Nanobody substitutions against a DUF167 domain-containing protein

The target is a DUF167 domain-containing protein: MMVRNEYASQLTACVKDNRVHVKAKPNARKTAINKIEDGVVYIDVAAPPEDGKANDEIERFLSKATGKRASIKSGFTGKEKTILLS

The starting nanobody, numbered sequentially along its chain, is: QVQLVESGGGLVQTGGSLRLSCAASGRTFIIKVMGWFRQAPGKEREFVSSINLYYGKTFYANSVKGRFTISRDNAKNTVYLQMNSLKAEDTAVYYCAAKTEWSGGIRSESDVDYWGQGTQVTVSS

A model of the two together, with the target as the first chain:
Amino acid sequence: MMVRNEYASQLTACVKDNRVHVKAKPNARKTAINKIEDGVVYIDVAAPPEDGKANDEIERFLSKATGKRASIKSGFTGKEKTILLS
Amino acid sequence: QVQLVESGGGLVQTGGSLRLSCAASGRTFIIKVMGWFRQAPGKEREFVSSINLYYGKTFYANSVKGRFTISRDNAKNTVYLQMNSLKAEDTAVYYCAAKTEWSGGIRSESDVDYWGQGTQVTVSS
């Protein structure tokens, strides 16, 4: 798991009602938080967008980063997504 | 934890119809795909049909195309299998299946994360 310490508290602060808002950039070389801005977590995703592959990678990454089960609740086909942490 | 409970099985004559239901409970928000498999006596469990709960895309085994229809009611966390024009070879225990990943769908047992206990369908002449 490659979550940088500098984002740990910022990521926690973005969680509201067990949800976090993300903006994903697929086809990256490495999955990582790019930046956090205005409560939105910008994520580079090392997976193609098609066939749900980027969605699987986002859920995998955020689950490891938060220690919770991450599940996309909205924005399934778009870059802007709402993630439920449970 | 996700639990799957099938219902609607029974005895029906050749040419008849049955509708199976599978209700999901527990952490249902993690389920992305649901579907049906069946196992006849002495045979391996085989894929029947699946449906993506978010996009609605469906798949069917060739042996049931045109006769079986899978559908969903997301508000009830339930999928249905409408089985028409039933044949003796449709006799089997029917199992509900669920998958928690977005990619790949359900086509084989290795795709399945959660199973129901099964419901018997018997088609008699």
């Amino acid at each position: 798991m490659m979550v940088r310490n500098e984002y740990a508290s910022q990521l926690t602060a973005c969680v509201k009602d067990n949800r976090v808002h993300v903006k994903a950039k697929p086809n990256a070389r490495k999955t990582a938080i790019n930046k956090i801005e205005d409560g939105v977590v910008y994520i580079d995703v090392a997976a193609p967008p098609e066939d749900g592959k980027a969605n699987d990678e986002i859920e995998r990454f955020l689950s490891k980063a938060t220690g919770k089960r991450a599940s996309i609740k909205s924005g399934f086909t778009g870059k802007e997504k709402t993630i439920l942490l449970s | 934890q996700v639990q799957l409970v099938e219902s609607g099985g029974g005895l029906v004559q050749t040419g008849g119809s049955l509708r199976l239901s599978c209700a999901a409970s527990g952490r249902t928000f993690i389920i992305k795909v649901m579907g049906w498999f069946r196992q006849a006596p002495g045979k391996e469990r085989e894929f029947v049909s699946s449906i993506n709960l978010y996009y609605g895309k469906t798949f069917y085994a060739n042996s049931v195309k045109g006769r079986f229809t899978i559908s969903r009611d997301n508000a009830k966390n339930t999928v249905y299998l409408q089985m028409n024009s039933l044949k003796a070879e449709d006799t089997a225990v029917y199992y509900c299946a669920a998958k928690t990943e977005w990619s790949g769908g359900i086509r084989s047992e290795s795709d399945v994360d959660y199973w129901g206990q099964g419901t018997q369908v018997t088609v008699s002449s």

Every structure here, and every gain, loss or tie, is estimated by computation and has not been measured.

Candidate 1. We begin with p.Arg27Ala, in the nanobody's CDR1. The starting design, our first incumbent, cannot be placed reliably on the target, so we cannot say what Arg27 touches. The candidate is neither a better nor a poorer predicted binder, and the incumbent stays. Its placement is just as uncertain, which leaves us no contacts to interpret.

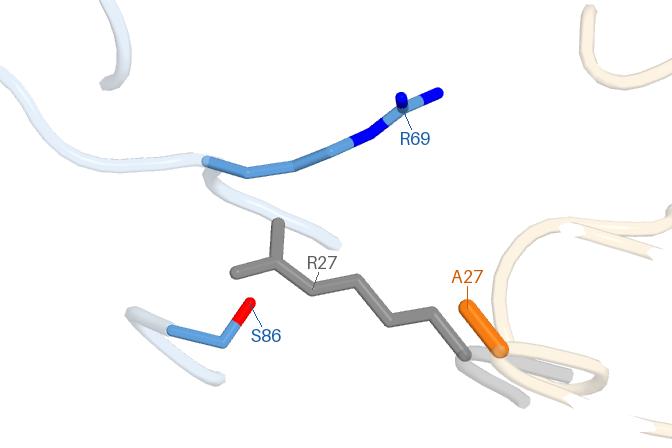
The nanobody's p.Arg27Ala is shown with target Arg69 and Ser86, with the old side chain gray, the new one orange and target residues blue. These views use one predicted model apiece and draw its polar contacts as dashes; only those that persist from model to model count as bonds in the text.

Candidate 2. Next comes p.Phe29Val + p.Tyr54Ile + p.Ser103Arg, one substitution in each CDR, at positions with no dependable contacts so far. This is a poorer predicted binder, and we set it aside. It does not settle on the target either. Two aromatic rings go and a positive charge arrives, but we cannot tell which change is responsible.

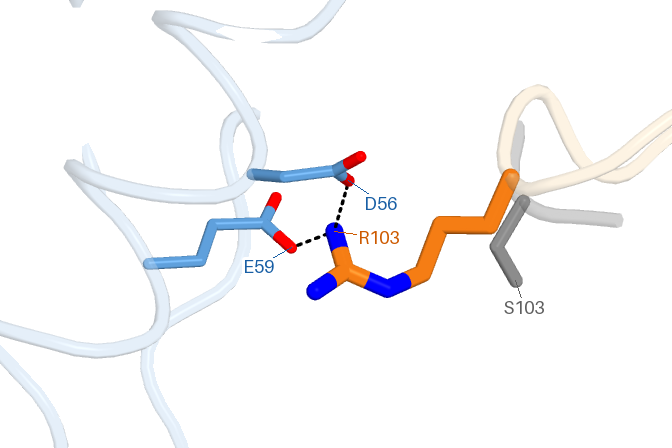
Here p.Ser103Arg is drawn with target Asp56 and Glu59, the old binder laid onto the new pose.

Candidate 3. Now take p.Tyr54Trp alone, enlarging a CDR2 ring whose partners are still unknown. The result is a poorer predicted binder than the starting design. Tryptophan offers more surface to bury, but that helps only where there is room for it. With the binding mode still unresolved, contacts cannot explain the loss.

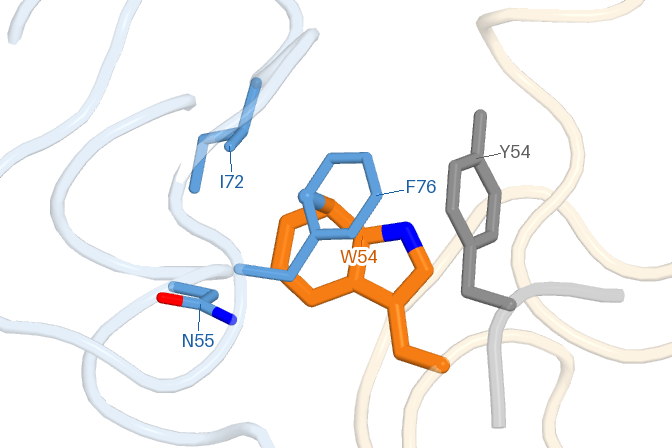
This view shows p.Tyr54Trp with target Asn55, Ile72 and Phe76.

Candidate 4. With p.Ile30Glu + p.Lys32Tyr + p.Ser103Gln, CDR1 becomes more negative and CDR3 gains a longer polar side chain. None of the old residues has an established partner. We get a poorer predicted binder and keep the starting design. Again there is no trustworthy arrangement of the two proteins, and the three effects cannot be separated.

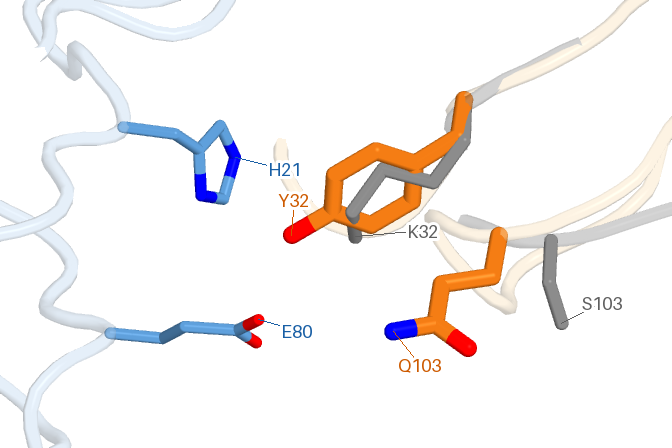
The substitutions p.Lys32Tyr + p.Ser103Gln appear with target His21 and Glu80, the old binder laid onto the new pose.

Candidate 5. Consider p.Asn52His + p.Glu101Arg + p.Ser103His, the first in CDR2 and the others in CDR3, again replacing residues with no reliable contacts. This is a far better predicted binder, and it becomes the incumbent. We now have an interface to read. The nanobody's His103 rests against target Asp51 and Lys53 and hydrogen-bonds to the backbone of Asp51, while its own backbone bonds to target Asp56. The new Arg101 just grazes Asp56, and His52 makes no lasting contact. This patch of the target is acidic, so trading a negative side chain for a positive one plausibly helps, as may the fit of the histidine ring. The credit, though, belongs to the three together.

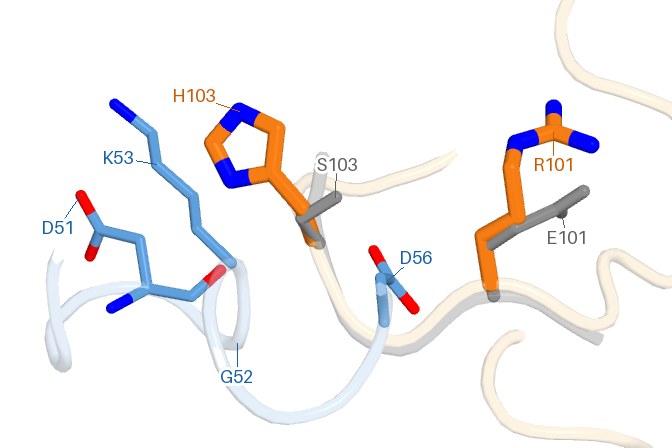
We see p.Ser103His + p.Glu101Arg with target Asp51, Gly52, Lys53 and Asp56.

Candidate 6. On this new background we try p.Arg27Asp + p.Ile30Asp + p.His103Tyr. In the incumbent, Arg27 and Ile30 both lie against target Arg69, Arg27 hydrogen-bonds to target Ser86, and His103 holds the contacts we just saw. The combination is a poorer predicted binder and is dropped. Asp30 forms a salt bridge with Arg69 and a hydrogen bond to target Ser71, but Asp27 loses steady contact, and the nanobody's Lys32 gives up its own bond to Ser71. Tyr103 keeps the packing and the bond to Asp56, but not the bond to the Asp51 backbone. The losses apparently outweigh an attractive new charge pair.

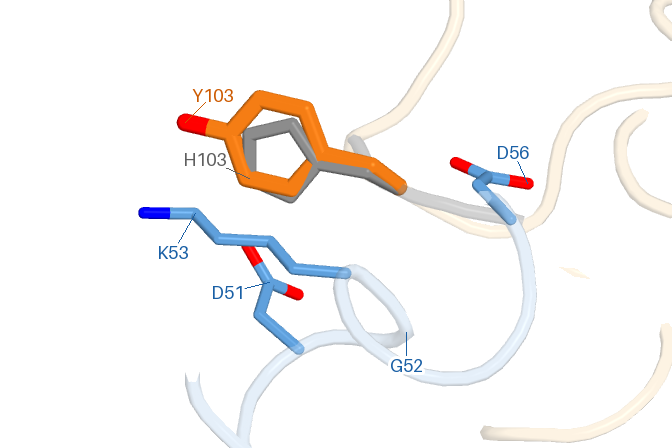
The substitution p.His103Tyr is shown with target Asp51, Gly52, Lys53 and Asp56.

Candidate 7. Here we have p.Lys32Ser + p.Tyr55Asp + p.Thr100Ile. The nanobody's Lys32 makes a salt bridge with target Glu59 and a hydrogen bond to Ser71, Tyr55 leans on target Phe76, and Thr100 only brushes target Glu59 and Arg69. A far poorer predicted binder results, so the incumbent stands. The complex no longer takes a dependable shape. Losing a salt bridge and an aromatic contact while adding negative charge near an acidic patch could account for that, though no single substitution is isolated.

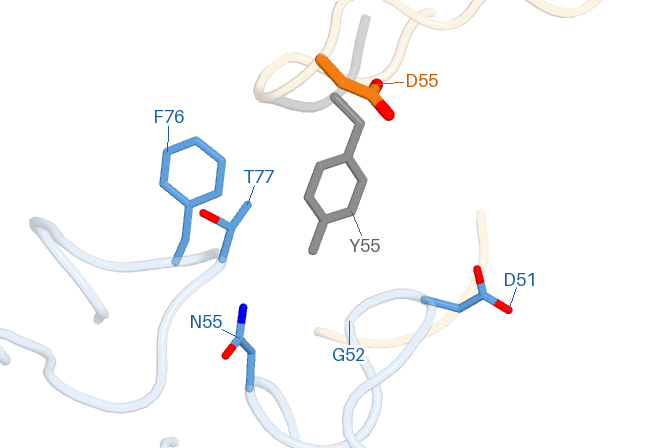
Here p.Tyr55Asp appears with target Asp51, Gly52, Asn55, Phe76 and Thr77, the variant laid onto the earlier design's pose.

Candidate 8. We turn to p.Trp102Thr, in CDR3. Trp102 nestles among target Gly52, Asn55, Asp56, Ile72 and Phe76, hydrogen-bonds to Glu59, and bonds through its backbone to Asp56. With threonine, the nanobody is a far poorer predicted binder, and we keep tryptophan. The candidate cannot be positioned with any certainty. The large indole ring spans the target's helix and the neighboring strand and loop, and a small branched side chain presumably leaves most of that space empty.

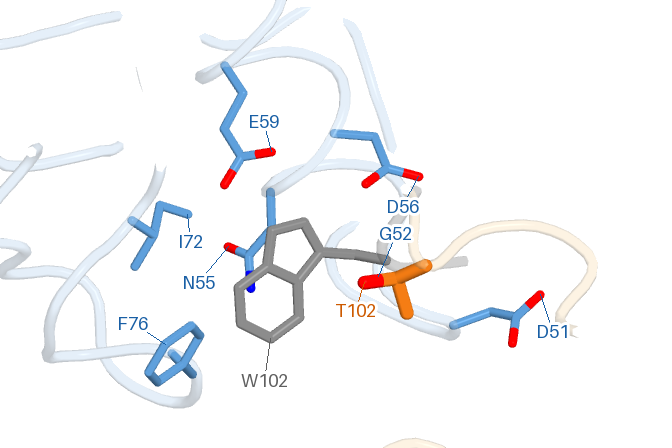
This close-up shows p.Trp102Thr with target Asp51, Gly52, Asn55, Asp56, Glu59, Ile72 and Phe76.

Candidate 9. The substitution p.Lys32Arg exchanges one positive side chain for another, where the CDR1 lysine pairs with target Glu59 and bonds to target Ser71. It gives a better predicted binder, which takes over as incumbent. Arg32 keeps the salt bridge, although the Ser71 bond disappears. Arginine's flat guanidinium group can meet a carboxylate with two hydrogen bonds, so a better-shaped pairing with this helix glutamate is a reasonable guess.

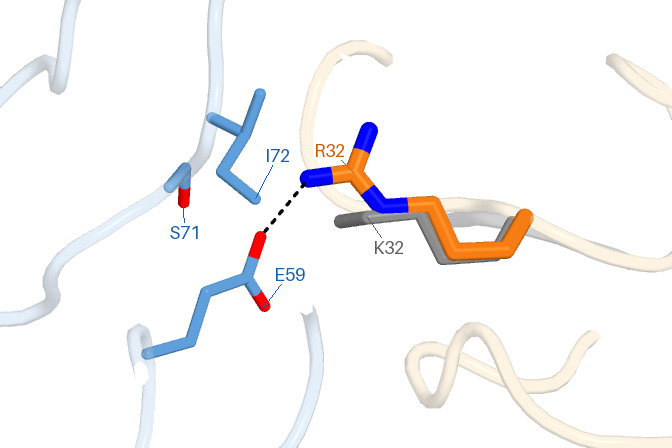
The substitution p.Lys32Arg is drawn with target Glu59, Ser71 and Ile72.

Candidate 10. Now for p.Arg32Lys + p.Arg101Gly + p.His103Arg. In the incumbent, Arg32 pairs with target Glu59, Arg101 lightly touches target Asp56, and His103 keeps its earlier contacts, now bonding to the side chain of target Asp51 as well. This candidate is a far poorer predicted binder and goes no further. No reliable binding mode remains. We have already seen a well-defined complex with lysine at 32, so suspicion falls mainly on the CDR3 substitutions, separately or together.

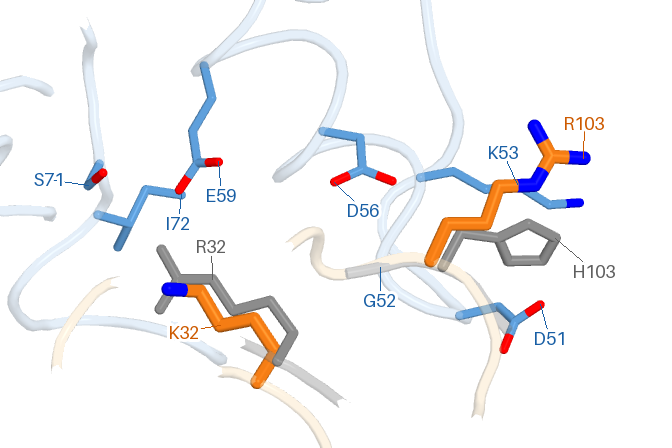
We see p.His103Arg + p.Arg32Lys with target Asp51, Gly52, Lys53, Asp56, Glu59, Ser71 and Ile72.

Candidate 11. In CDR2, p.Tyr55Arg replaces a ring that lies against target Gly52 and Phe76. The outcome is a far poorer predicted binder, leaving the incumbent in place. Arg55 reaches target Asp51 and forms a salt bridge, but both of the tyrosine's packing contacts are gone. An exposed charge pair competes with water, and it probably cannot repay the loss of a ring covering a glycine and a phenylalanine.

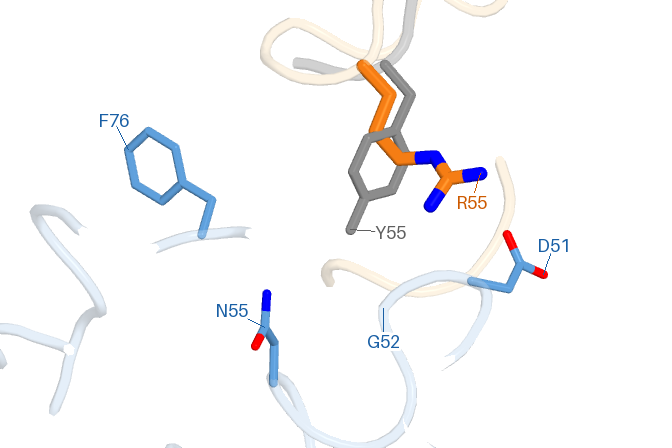
Here p.Tyr55Arg is shown with target Asp51, Gly52, Asn55 and Phe76.

Candidate 12. With p.Arg32Ala, the CDR1 side chain that pairs with target Glu59 is cut to a methyl group. That makes a far poorer predicted binder, so arginine stays. Ala32 has no steady partner, and the nanobody shifts on the target. Its Ile30 leaves target Arg69, its Tyr55 moves from target Phe76 toward Asp51, and its Trp102 loses packing against target Asp56. The salt bridge, which lysine can also make, seems to hold all three loops in register.

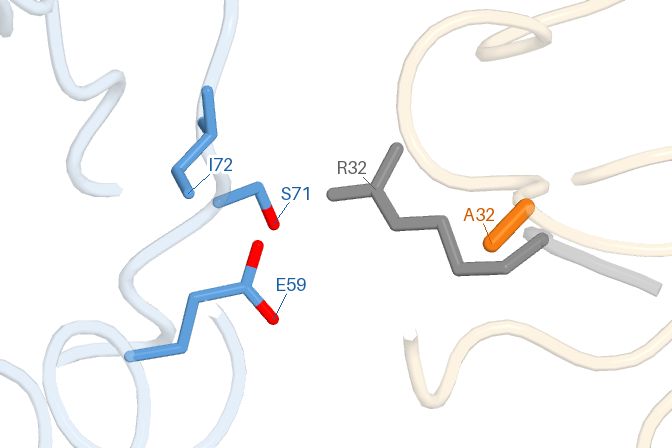
This view shows p.Arg32Ala with target Glu59, Ser71 and Ile72.

Candidate 13. Next is p.Ile30Asp + p.Trp102Ser + p.His103Gln. The nanobody's Ile30 rests on target Arg69, Trp102 fills the space between the target's helix and Phe76, and His103 engages target Asp51, Lys53 and Asp56. We obtain a far poorer predicted binder and discard it. Its position on the target is unresolved. Given candidate 8, losing the tryptophan could be enough, so we learn little about the other two substitutions.

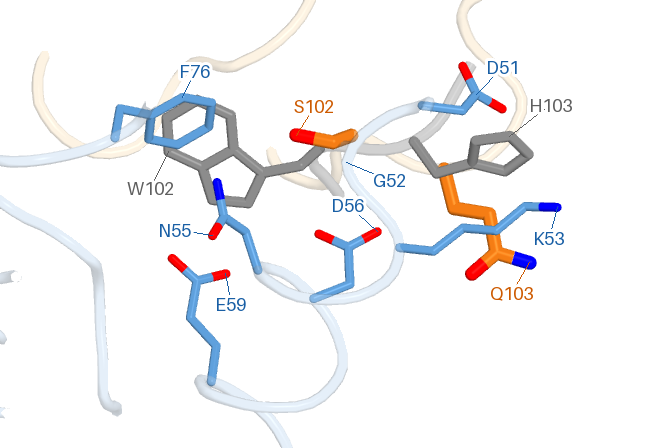
The substitutions p.Trp102Ser + p.His103Gln appear with target Asp51, Gly52, Lys53, Asn55, Asp56, Glu59 and Phe76.

Candidate 14. Back in CDR1, p.Phe29Leu replaces a ring that sits on Ser71 and Leu84 of the target's strands. The leucine version is a poorer predicted binder and is not kept. Leu29 still meets Leu84 but no longer Ser71. Elsewhere, the nanobody's Arg101 gains a salt bridge with target Asp56, without making up the difference. A broad, flat ring likely covers these strands better than a branched side chain does.

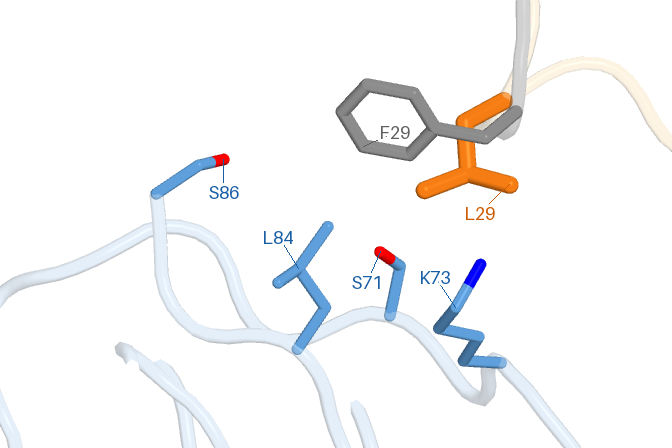
The substitution p.Phe29Leu is drawn with target Ser71, Lys73, Leu84 and Ser86.

Candidate 15. What about p.Arg101Lys, at the CDR3 position that makes only glancing contact with target Asp56? As a predicted binder it is about level with the incumbent, which we retain. Lys101 lies against Asp56. Both side chains are long and positive, which suggests that arginine's particular shape is not required here.

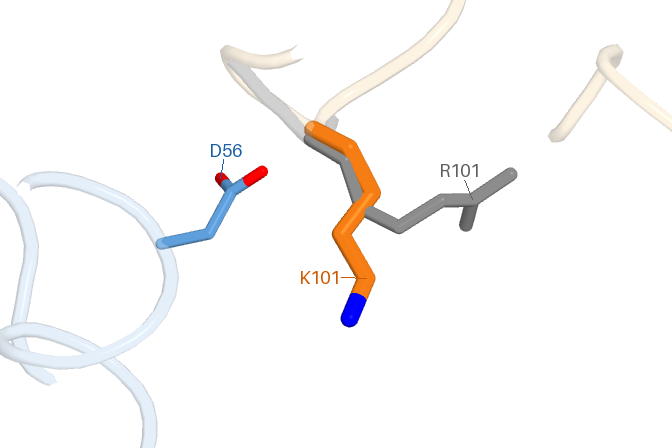
We see p.Arg101Lys with target Asp56.

Candidate 16. At the same position, p.Arg101Gly removes the side chain that skims target Asp56. This time we have a far poorer predicted binder, and Arg101 stays. Gly101 still grazes Asp56, but the neighboring Trp102 loses its packing against that residue. The direct contacts hardly explain so large a drop. Since lysine is tolerated, the positive charge may matter, or glycine may make the loop too flexible to seat the tryptophan.

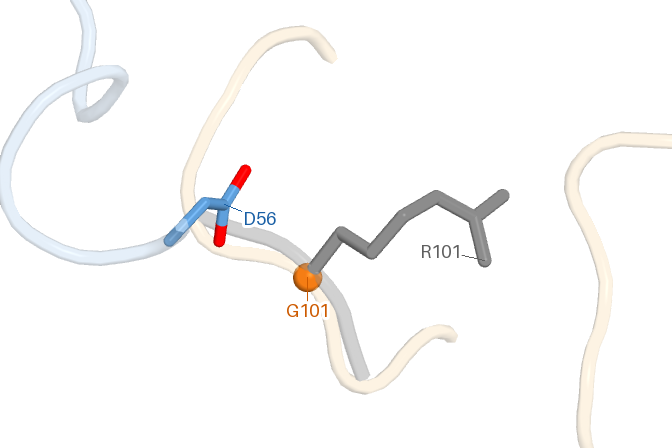
Here p.Arg101Gly is shown with target Asp56.

Candidate 17. In CDR1, p.Ile30Arg puts a long, positive side chain where isoleucine rests against target Arg69. It is a better predicted binder and becomes the incumbent. Arg30 keeps the packing against Arg69 despite their like charges, and hydrogen-bonds to target Ser86, a bond that the nanobody's Arg27 now loses. Arginines can stack with their flat ends together, which may offset the repulsion, but the contacts only partly explain the gain.

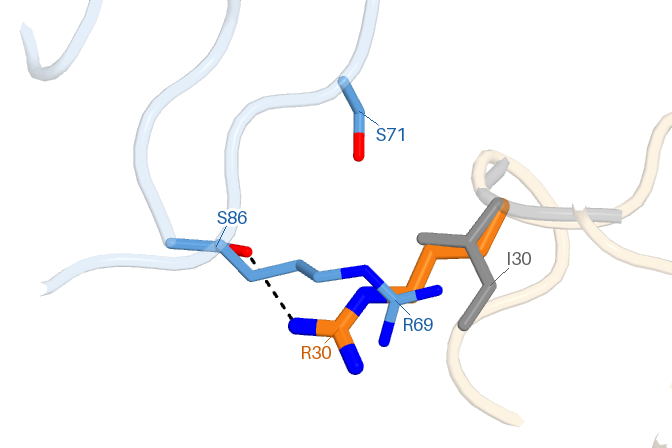
This close-up shows p.Ile30Arg with target Arg69, Ser71 and Ser86.

The best design overall is therefore candidate 17, carrying p.Ile30Arg + p.Lys32Arg + p.Asn52His + p.Glu101Arg + p.Ser103His. It is a far better predicted binder than the starting design, with a confidently modelled interface. Its sequence is: QVQLVESGGGLVQTGGSLRLSCAASGRTFRIRVMGWFRQAPGKEREFVSSIHLYYGKTFYANSVKGRFTISRDNAKNTVYLQMNSLKAEDTAVYYCAAKTRWHGGIRSESDVDYWGQGTQVTVSS

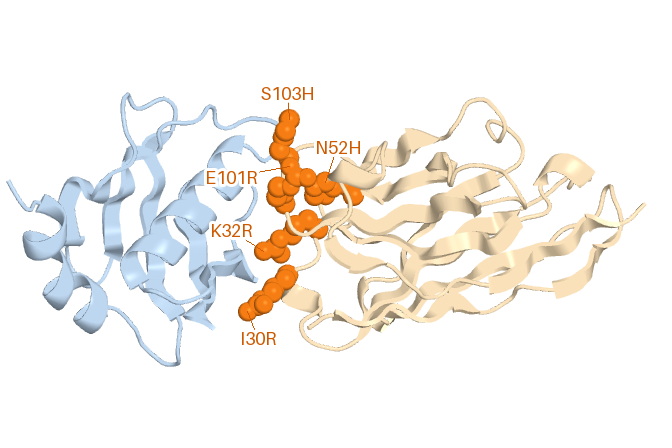
The whole final complex is shown with the target pale blue, the binder pale orange, and side chains that differ from the start as orange spheres.

So what does this target want? At the center, the predictions favor tryptophan at nanobody position 102, reaching from the target's helix to Ile72 and Phe76, and arginine at 32 to pair with target Glu59. They favor arginine or lysine at 101, near target Asp56. Histidine at 103 fits against target Asp51 and Lys53, although it is never tested alone, and neither is the nanobody's His52.

Around that center, they favor aromatic rings: the nanobody's Tyr55 over target Gly52 and Phe76, Tyr54 beside Phe76, and Phe29 over target Ser71 and Leu84. At position 30 they prefer arginine to isoleucine, reaching past target Arg69 to Ser86.

They argue against shrinking Trp102 or Phe29, stripping the side chain from 32 or 101, and trading away ring packing or established hydrogen bonds for a new salt bridge. On this surface, the predictions reward charge pairing when it comes with a close fit.